Designing a minibinder against a Pseudonocardia STAS domain

The target is a STAS domain-containing protein from Pseudonocardia, and the sequence here may be just one domain of it. The site combines an exposed β-strand edge, the helix beside it and nearby loops.

Target sequence: MTNPQGCRLEIEVGERTLVRLSGELDAPDTRSARKLLTAYIRAGTTIVVDLAGVTRVDPSGLAALVDLHELARQQDSRLVVVTGEGGGPAHRALEAAGLTGTVDVRQVLMDG

Starting binder, 68 residues: QEELVDPEYDRETGRVKIEVDLRGLRDEKTKDRLIRALLRKIAEFAEDGDGPHPFVEHLLAIVKALLA

Modelled complex:
């Protein structure tokens, strides 16, 4: 079922934490996603945020990614953002905001 | 009544997979149902398990985040 005004989040935890988001990421959903993702930022971990299924990212979503990046640095953790092969809405939004040099942004999953 | 979470644990790899509809978390009644489903899953796994498991710890981490 599609929810054009909502977002789904899938968390898979193993040697690294993979978080897949899909749908539109608005401010309320961004706040919820941030809370859940923060629970998995720990020393010695890598958190991969896969935005390939996200059709729209607004400024709150971009701000959240920056905040999570900084938190990961402070906690001796690593945040990697995956935007999907060929880029996409999330990649273009990050590029337009000048964040691809700050946040570790990739088009494909590592080890994958 | 649909669950918002369908947690999975792969005993061979130790991987935990959890799916959450973020839109449901805006509604307190739906959030309460999610928390209760997570707690039920924790209890079910604990009955079958060998004590503390990564699966239980991850489900608890989500419950704590939702309660904060």
């Amino acid at each position: 079922m599609t929810n054009p005004q909502g977002c789904r989040l899938e968390i898979e935890v193993g040697e690294r934490t993979l978080v897949r988001l899909s749908g539109e990421l608005d401010a309320p959903d961004t706040r919820s996603a941030r809370k859940l993702l923060t629970a998995y930022i720990r020393a010695g971990t890598t958190i991969v945020v896969d935005l390939a299924g996200v059709t729209r990212v607004d400024p709150s979503g971009l701000a959240a990614l920056v905040d999570l990046h900084e938190l990961a640095r402070q906690q001796d953790s690593r945040l990697v953002v995956v935007t999907g092969e060929g880029g996409g809405p999330a990649h273009r939004a990050l590029e337009a905001a000048g964040l691809t040099g700050t946040v570790d942004v990739r088009q494909v999953l590592m080890d994958g | 009544q649909e669950e918002l979470v369908d947690p999975e644990y792969d005993r061979e790899t130790g991987r935990v997979k959890i799916e959450v509809d973020l839109r449901g978390l805006r509604d307190e009644k739906t959030k309460d149902r999610l928390i209760r489903a997570l707690l039920r899953k924790i209890a079910e796994f604990a009955e079958d398990g060998d004590g503390p498991h990564p699966f239980v710890e991850h489900l608890l981490a989500i419950v704590k985040a939702l309660l904060a």

All structures and outcomes here are computed predictions, and none has been tested in an experiment.

At the start, the binder's second strand and the residues just after it pair with the target's edge: binder V16, I18, V20 and L22 form backbone hydrogen bonds with target V13, I11, L9 and C7, respectively. The binder's first helix sits near target D26 to A33, and its third helix lies against target K35, L36 and Y40. Each step makes one or more replacements in the parent, meaning the best binder so far, and is compared with it.

1. The first replacement is R23K, in the binder's first helix, where the arginine hydrogen-bonds to target N3 and rests against Q5 and G6. The variant ranks level with the parent. Lysine keeps only the contact with target Q5, which suggests that the other contacts with this loop add little. The parent stays.

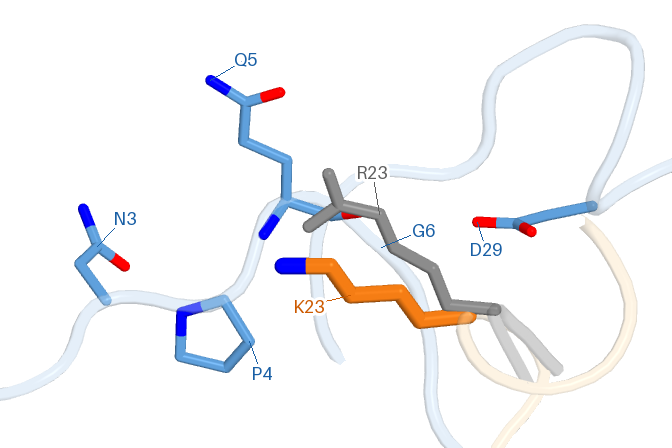
R23K beside target N3, Q5 and G6, with the old side chain gray, the new one orange and target residues blue. These views use one predicted model apiece and draw its polar contacts as dashes; the description keeps to bonds found in a majority of the models.

2. R26S, also in the first helix, replaces an arginine that forms salt bridges with target D26 and D29 and leans on P28. The ranking hardly moves, and R26 stays. Serine only grazes target P28, while binder R23 loses target Q5 and binder H58 loses a backbone hydrogen bond to target Y40. The salt bridges may be worth little because water competes for the charges.

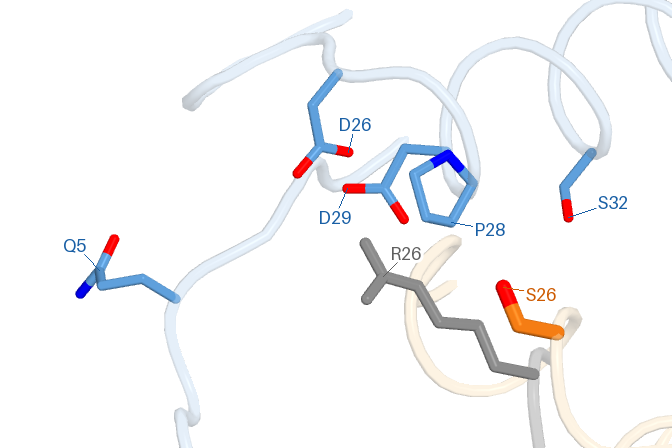
R26S with target D26, P28 and D29.

3. This step combines R15W and V20A on the pairing strand with R26Q. In the parent, R15 forms a salt bridge with target E12, V20 pairs with target L9, and R26 reaches target D26, P28 and D29. The combination ranks lower and is dropped. It cannot be placed reliably on the target, so contacts offer no explanation. Alanine's weaker preference for strands could contribute, as could the lost charges.

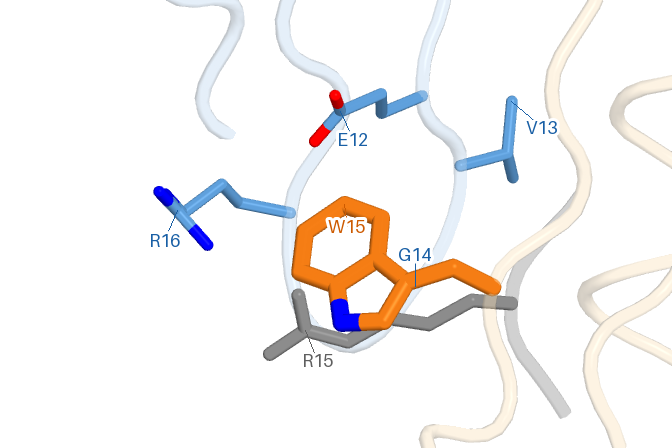
R15W with target E12, V13 and G14.

4. E19R, L22Q and A65L come together. Binder E19 forms a salt bridge with target R8, binder L22 sits among target C7, L9, D29, S32 and A33, and binder A65 touches target K35. This variant ranks lower and is discarded, and its position on the target is uncertain. An arginine facing target R8 or a polar amide beside target L9 might be unfavorable, but the three effects cannot be separated.

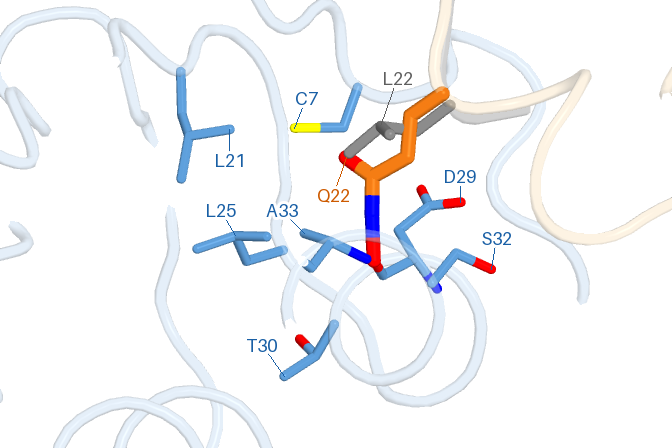
L22Q with target C7, D29, S32 and A33.

5. I18L changes a mid-strand residue whose backbone pairs with target I11. The result is essentially a tie, so I18 remains. Leucine preserves the pairing, and binder E19 picks up a contact with target E10. A hydrophobic side chain of the same size probably serves equally well.

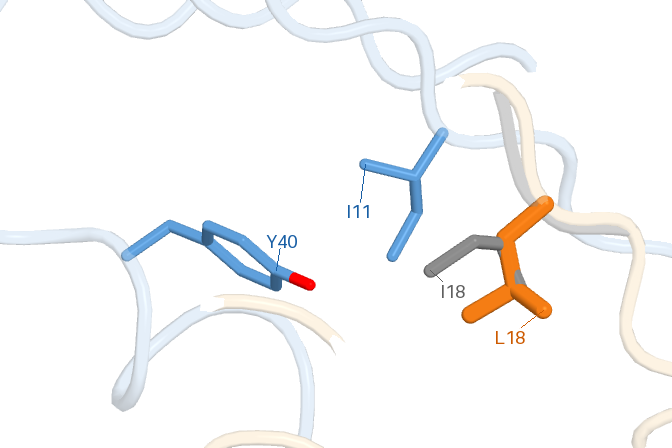
I18L with target I11 and Y40.

6. Next are E2D, V16A and I62F. Binder E2 is in a loop with no lasting target contact, binder V16 pairs with target V13, and binder I62, in the third helix, touches target Y40. The variant ranks higher, and all three replacements enter the parent. D2 still has no steady partner, A16 keeps the pairing, and F62 lies against target I11 and L36. Binder K17, E19 and V20 gain contacts with target E12, E10 and L9, while binder L22 loses target S32 and A33. The ring plausibly fills hydrophobic space between the target's strand and helix, though it is not tested alone.

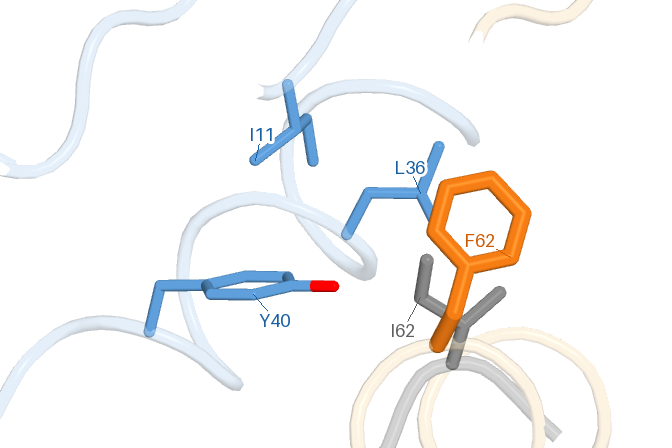
I62F with target I11, L36 and Y40.

7. L22A shortens the leucine that begins the binder's first helix and now touches target C7, L9 and D29. It ranks lower, so leucine stays. Alanine holds the backbone bond and the contacts with target C7 and D29, but cannot reach L9. Binder K17 also loses target E12, and binder R26 its salt bridge to target D26. The leucine's hydrophobic bulk seems to add something that backbone pairing cannot supply.

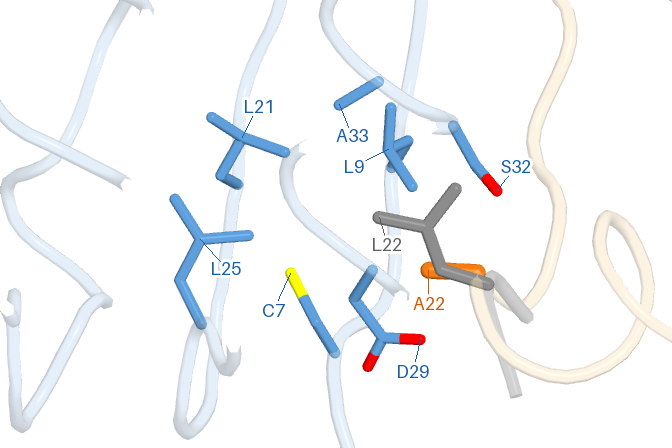
L22A with target C7, L9 and D29.

8. A16Q, D21L and F62H are made at once. Binder A16 pairs with target V13, binder D21 only brushes target C7 and R8, and binder F62 covers target I11 and L36. The design ranks far lower and is set aside. No dependable arrangement of the complex emerges. A more polar ring on that hydrophobic patch is one possible cause, but this step cannot assign blame.

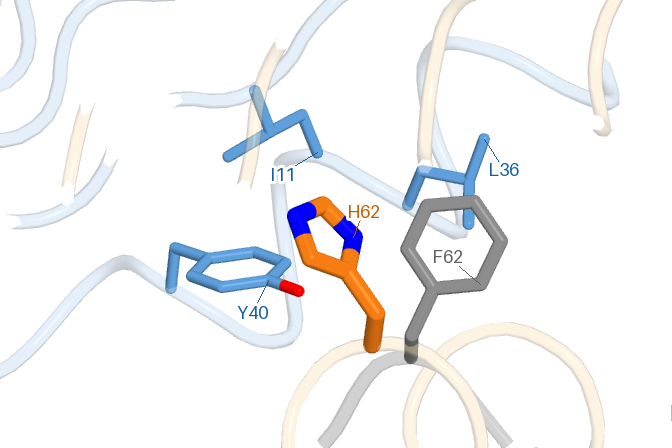
F62H, laid onto the parent's pose, with target I11, L36 and Y40.

9. A61T alters a third-helix alanine that touches target Y40. This ranks higher and becomes the parent. Threonine keeps target Y40 and adds A39. As the only replacement, it accounts for the gain, probably because a slightly larger side chain fits more closely against the target helix.

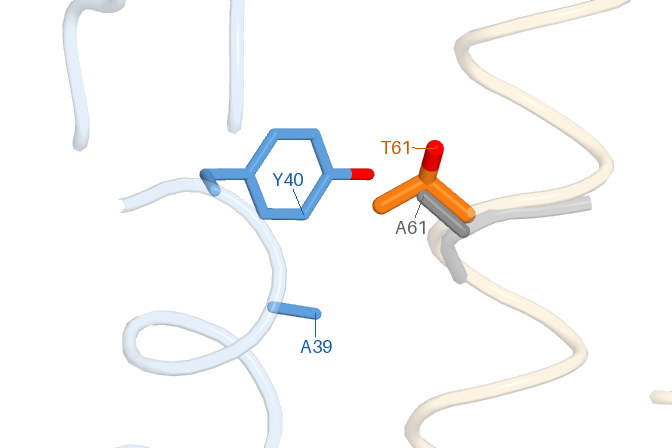
A61T with target A39 and Y40.

10. R26T returns to the arginine that bridges to target D26 and D29 and rests on P28. The variant ranks about even with the parent and is not kept. Threonine scarcely reaches target P28. Binder L22 regains target S32 and A33, and binder R23 trades target G6 for a backbone hydrogen bond to target D29. As with serine, the salt bridges appear dispensable.

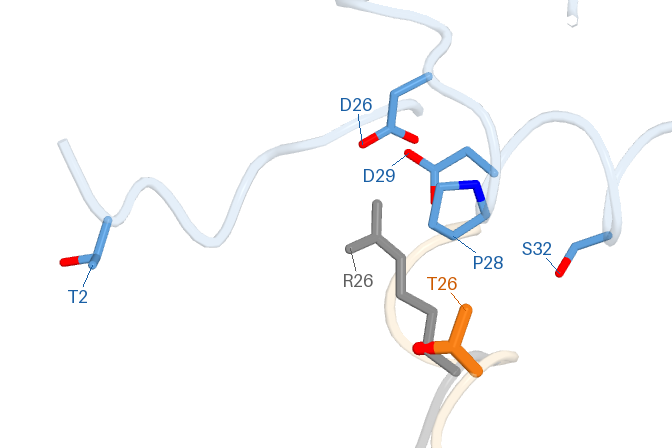
R26T with target D26, P28 and D29.

11. R26Y puts an aromatic ring in place of the same arginine, with its contacts to target D26, P28 and D29. There is no real change in rank, and R26 remains. Tyrosine lies against target P28 and D29 and hydrogen-bonds to both the backbone and side chain of D29, while binder L25 loses target S32. Such different residues faring alike suggests that this position contributes little.

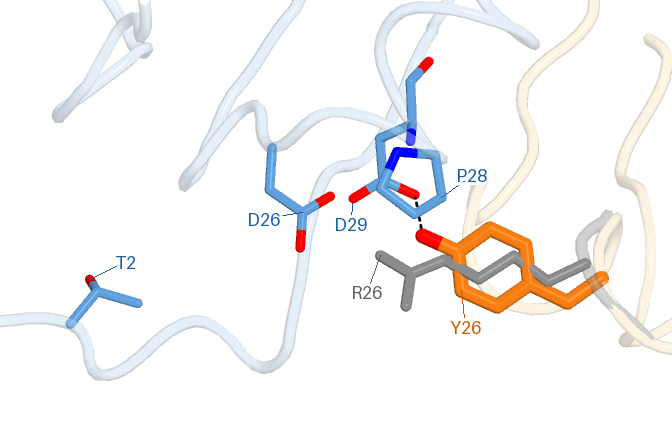
R26Y with target D26, P28 and D29.

12. This step makes I18Q, T61R and A68M. Binder I18 pairs with target I11, binder T61 touches target A39 and Y40, and the binder's terminal A68 grazes target K35. It ranks far lower, leaving the parent unchanged. Q18 keeps the pairing, and M68 remains marginal. R61 keeps both neighbors and hydrogen-bonds to the backbone of target A39, but also presses against the positively charged target R42. Binder H58 loses its hold on target I11. Charge repulsion and a polar residue at position 18 are both plausible causes.

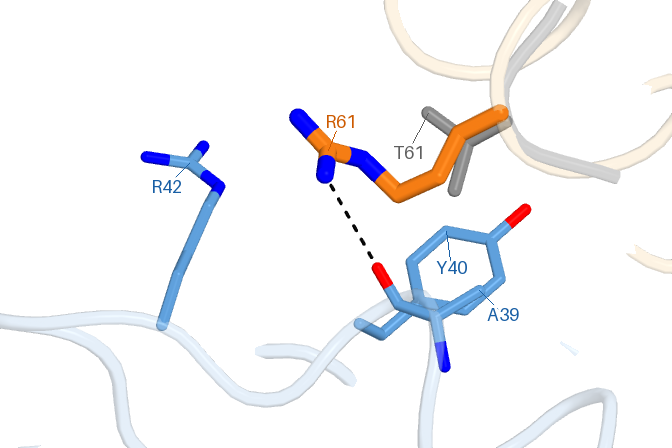
T61R with target A39, Y40 and R42.

13. L22E swaps the leucine touching target C7, L9 and D29 for glutamate. The variant ranks far lower and is dropped. Those contacts and the backbone bond survive, but the new carboxylate lies close to target D29, and binder L66 loses target L36. Putting a charge in a partly hydrophobic spot is probably costly, and the neighboring acid may add to the cost.

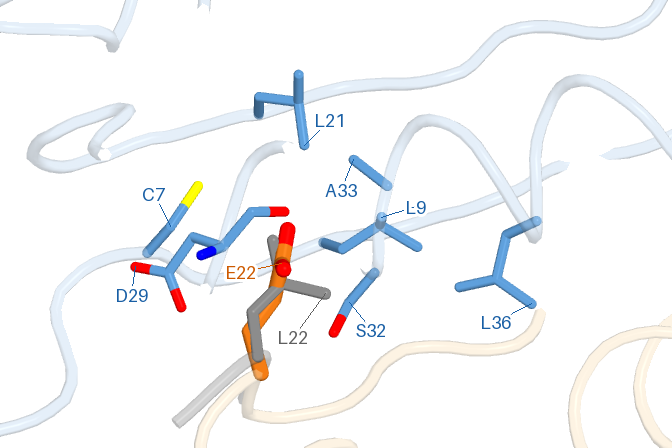
L22E with target C7, L9, D29 and L36.

14. I18L, R23L and F62Y are combined. In the parent, I18 pairs with target I11, R23 touches target G6, and F62 sits on target I11 and L36. The result ranks far lower and is not carried forward. The complex is too uncertain for its contacts to be read. I18L alone is neutral in an earlier parent, so suspicion falls on the leucine at position 23, the added hydroxyl at position 62, or the combination.

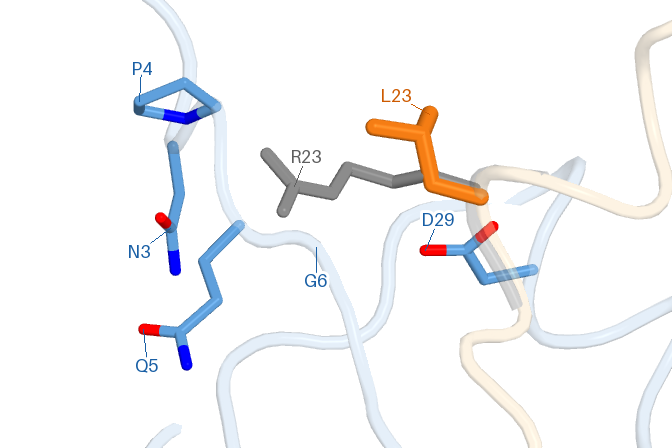
R23L with target N3, P4, Q5 and G6.

15. D21L is now made alone, at the end of the pairing strand, where the aspartate makes only glancing contact with target C7 and R8. It ranks higher and joins the parent. Leucine settles against target G6 and R8, while binder E19 and R23 stop packing against target R8 and G6, respectively. It likely covers the glycine and the aliphatic part of the arginine better. The large drop in step 8 therefore probably reflects the other replacements or their combination with this one.

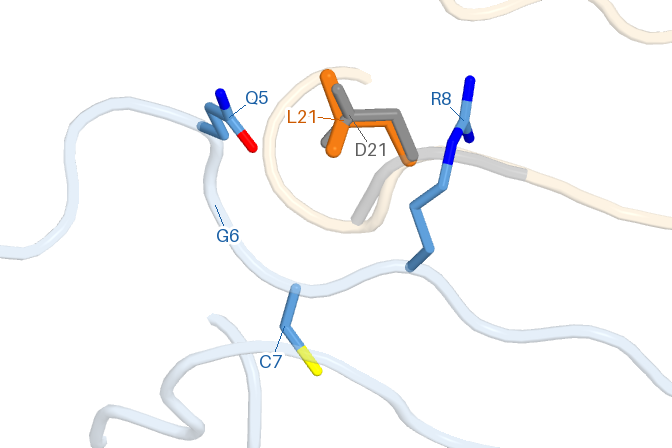
D21L with target G6, C7 and R8.

16. K17H, L22E and A68R go in together. Binder K17 touches target E10, binder L22 touches target C7, L9 and D29, and binder A68 just reaches target K35. This design ranks far lower, and the parent stands. H17 contacts target E10 and E12, and R68 makes a backbone hydrogen bond with target K35. E22 keeps target C7 and L9 but exchanges D29 for T30 and A33, while binder L21 loses target G6. Given step 13, the glutamate is the likeliest cause, even without the close approach to target D29.

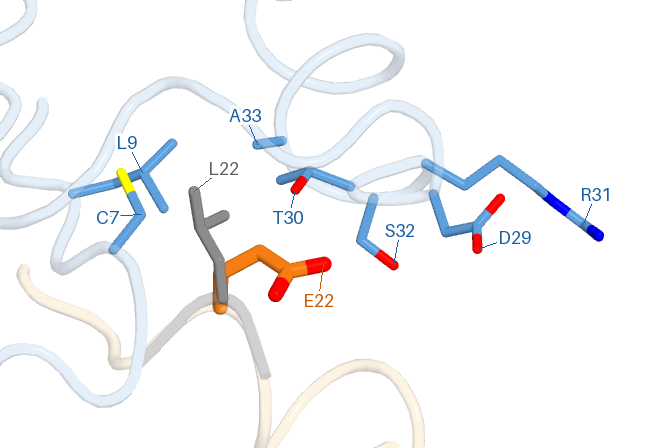
L22E with target C7, L9, T30 and A33.

The best design is the one from step 15, carrying E2D, V16A, D21L, A61T and I62F. It ranks far higher than the start, and its interface is predicted with confidence.

Final binder: QDELVDPEYDRETGRAKIEVLLRGLRDEKTKDRLIRALLRKIAEFAEDGDGPHPFVEHLLTFVKALLA

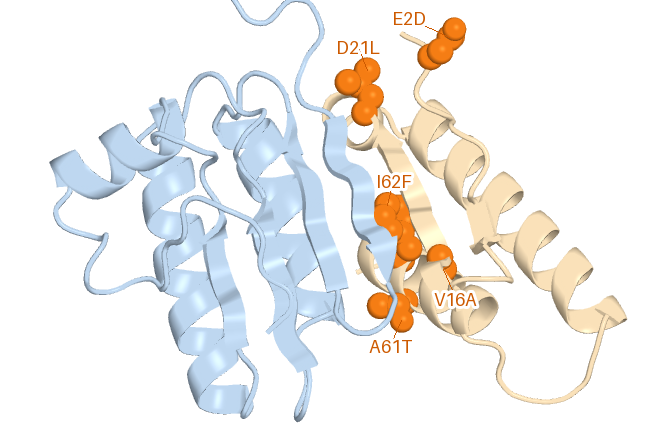
The final complex, with the target pale blue, the binder pale orange and side chains that differ from the start as orange spheres.

The predictions favor a binder that pairs its backbone at positions 16, 18, 20 and 22 with the target's edge and supports that pairing with hydrophobic side chains. Leucine is preferred at binder position 22, reaching target L9, and at 21, over target G6 and R8. Either isoleucine or leucine suits position 18. On the third helix, the favored residues are threonine at 61, against target A39 and Y40, and probably phenylalanine at 62, on target I11 and L36. Binder H58 also links the target's strand and helix, but is never varied.

Binder position 26 accepts arginine, serine, threonine or tyrosine, and 23 accepts arginine or lysine. The clearest things to avoid are alanine and especially glutamate at 22. Glutamine at 18, arginine at 61 near target R42, and histidine or tyrosine at 62 also look unfavorable, although each appears only alongside other replacements.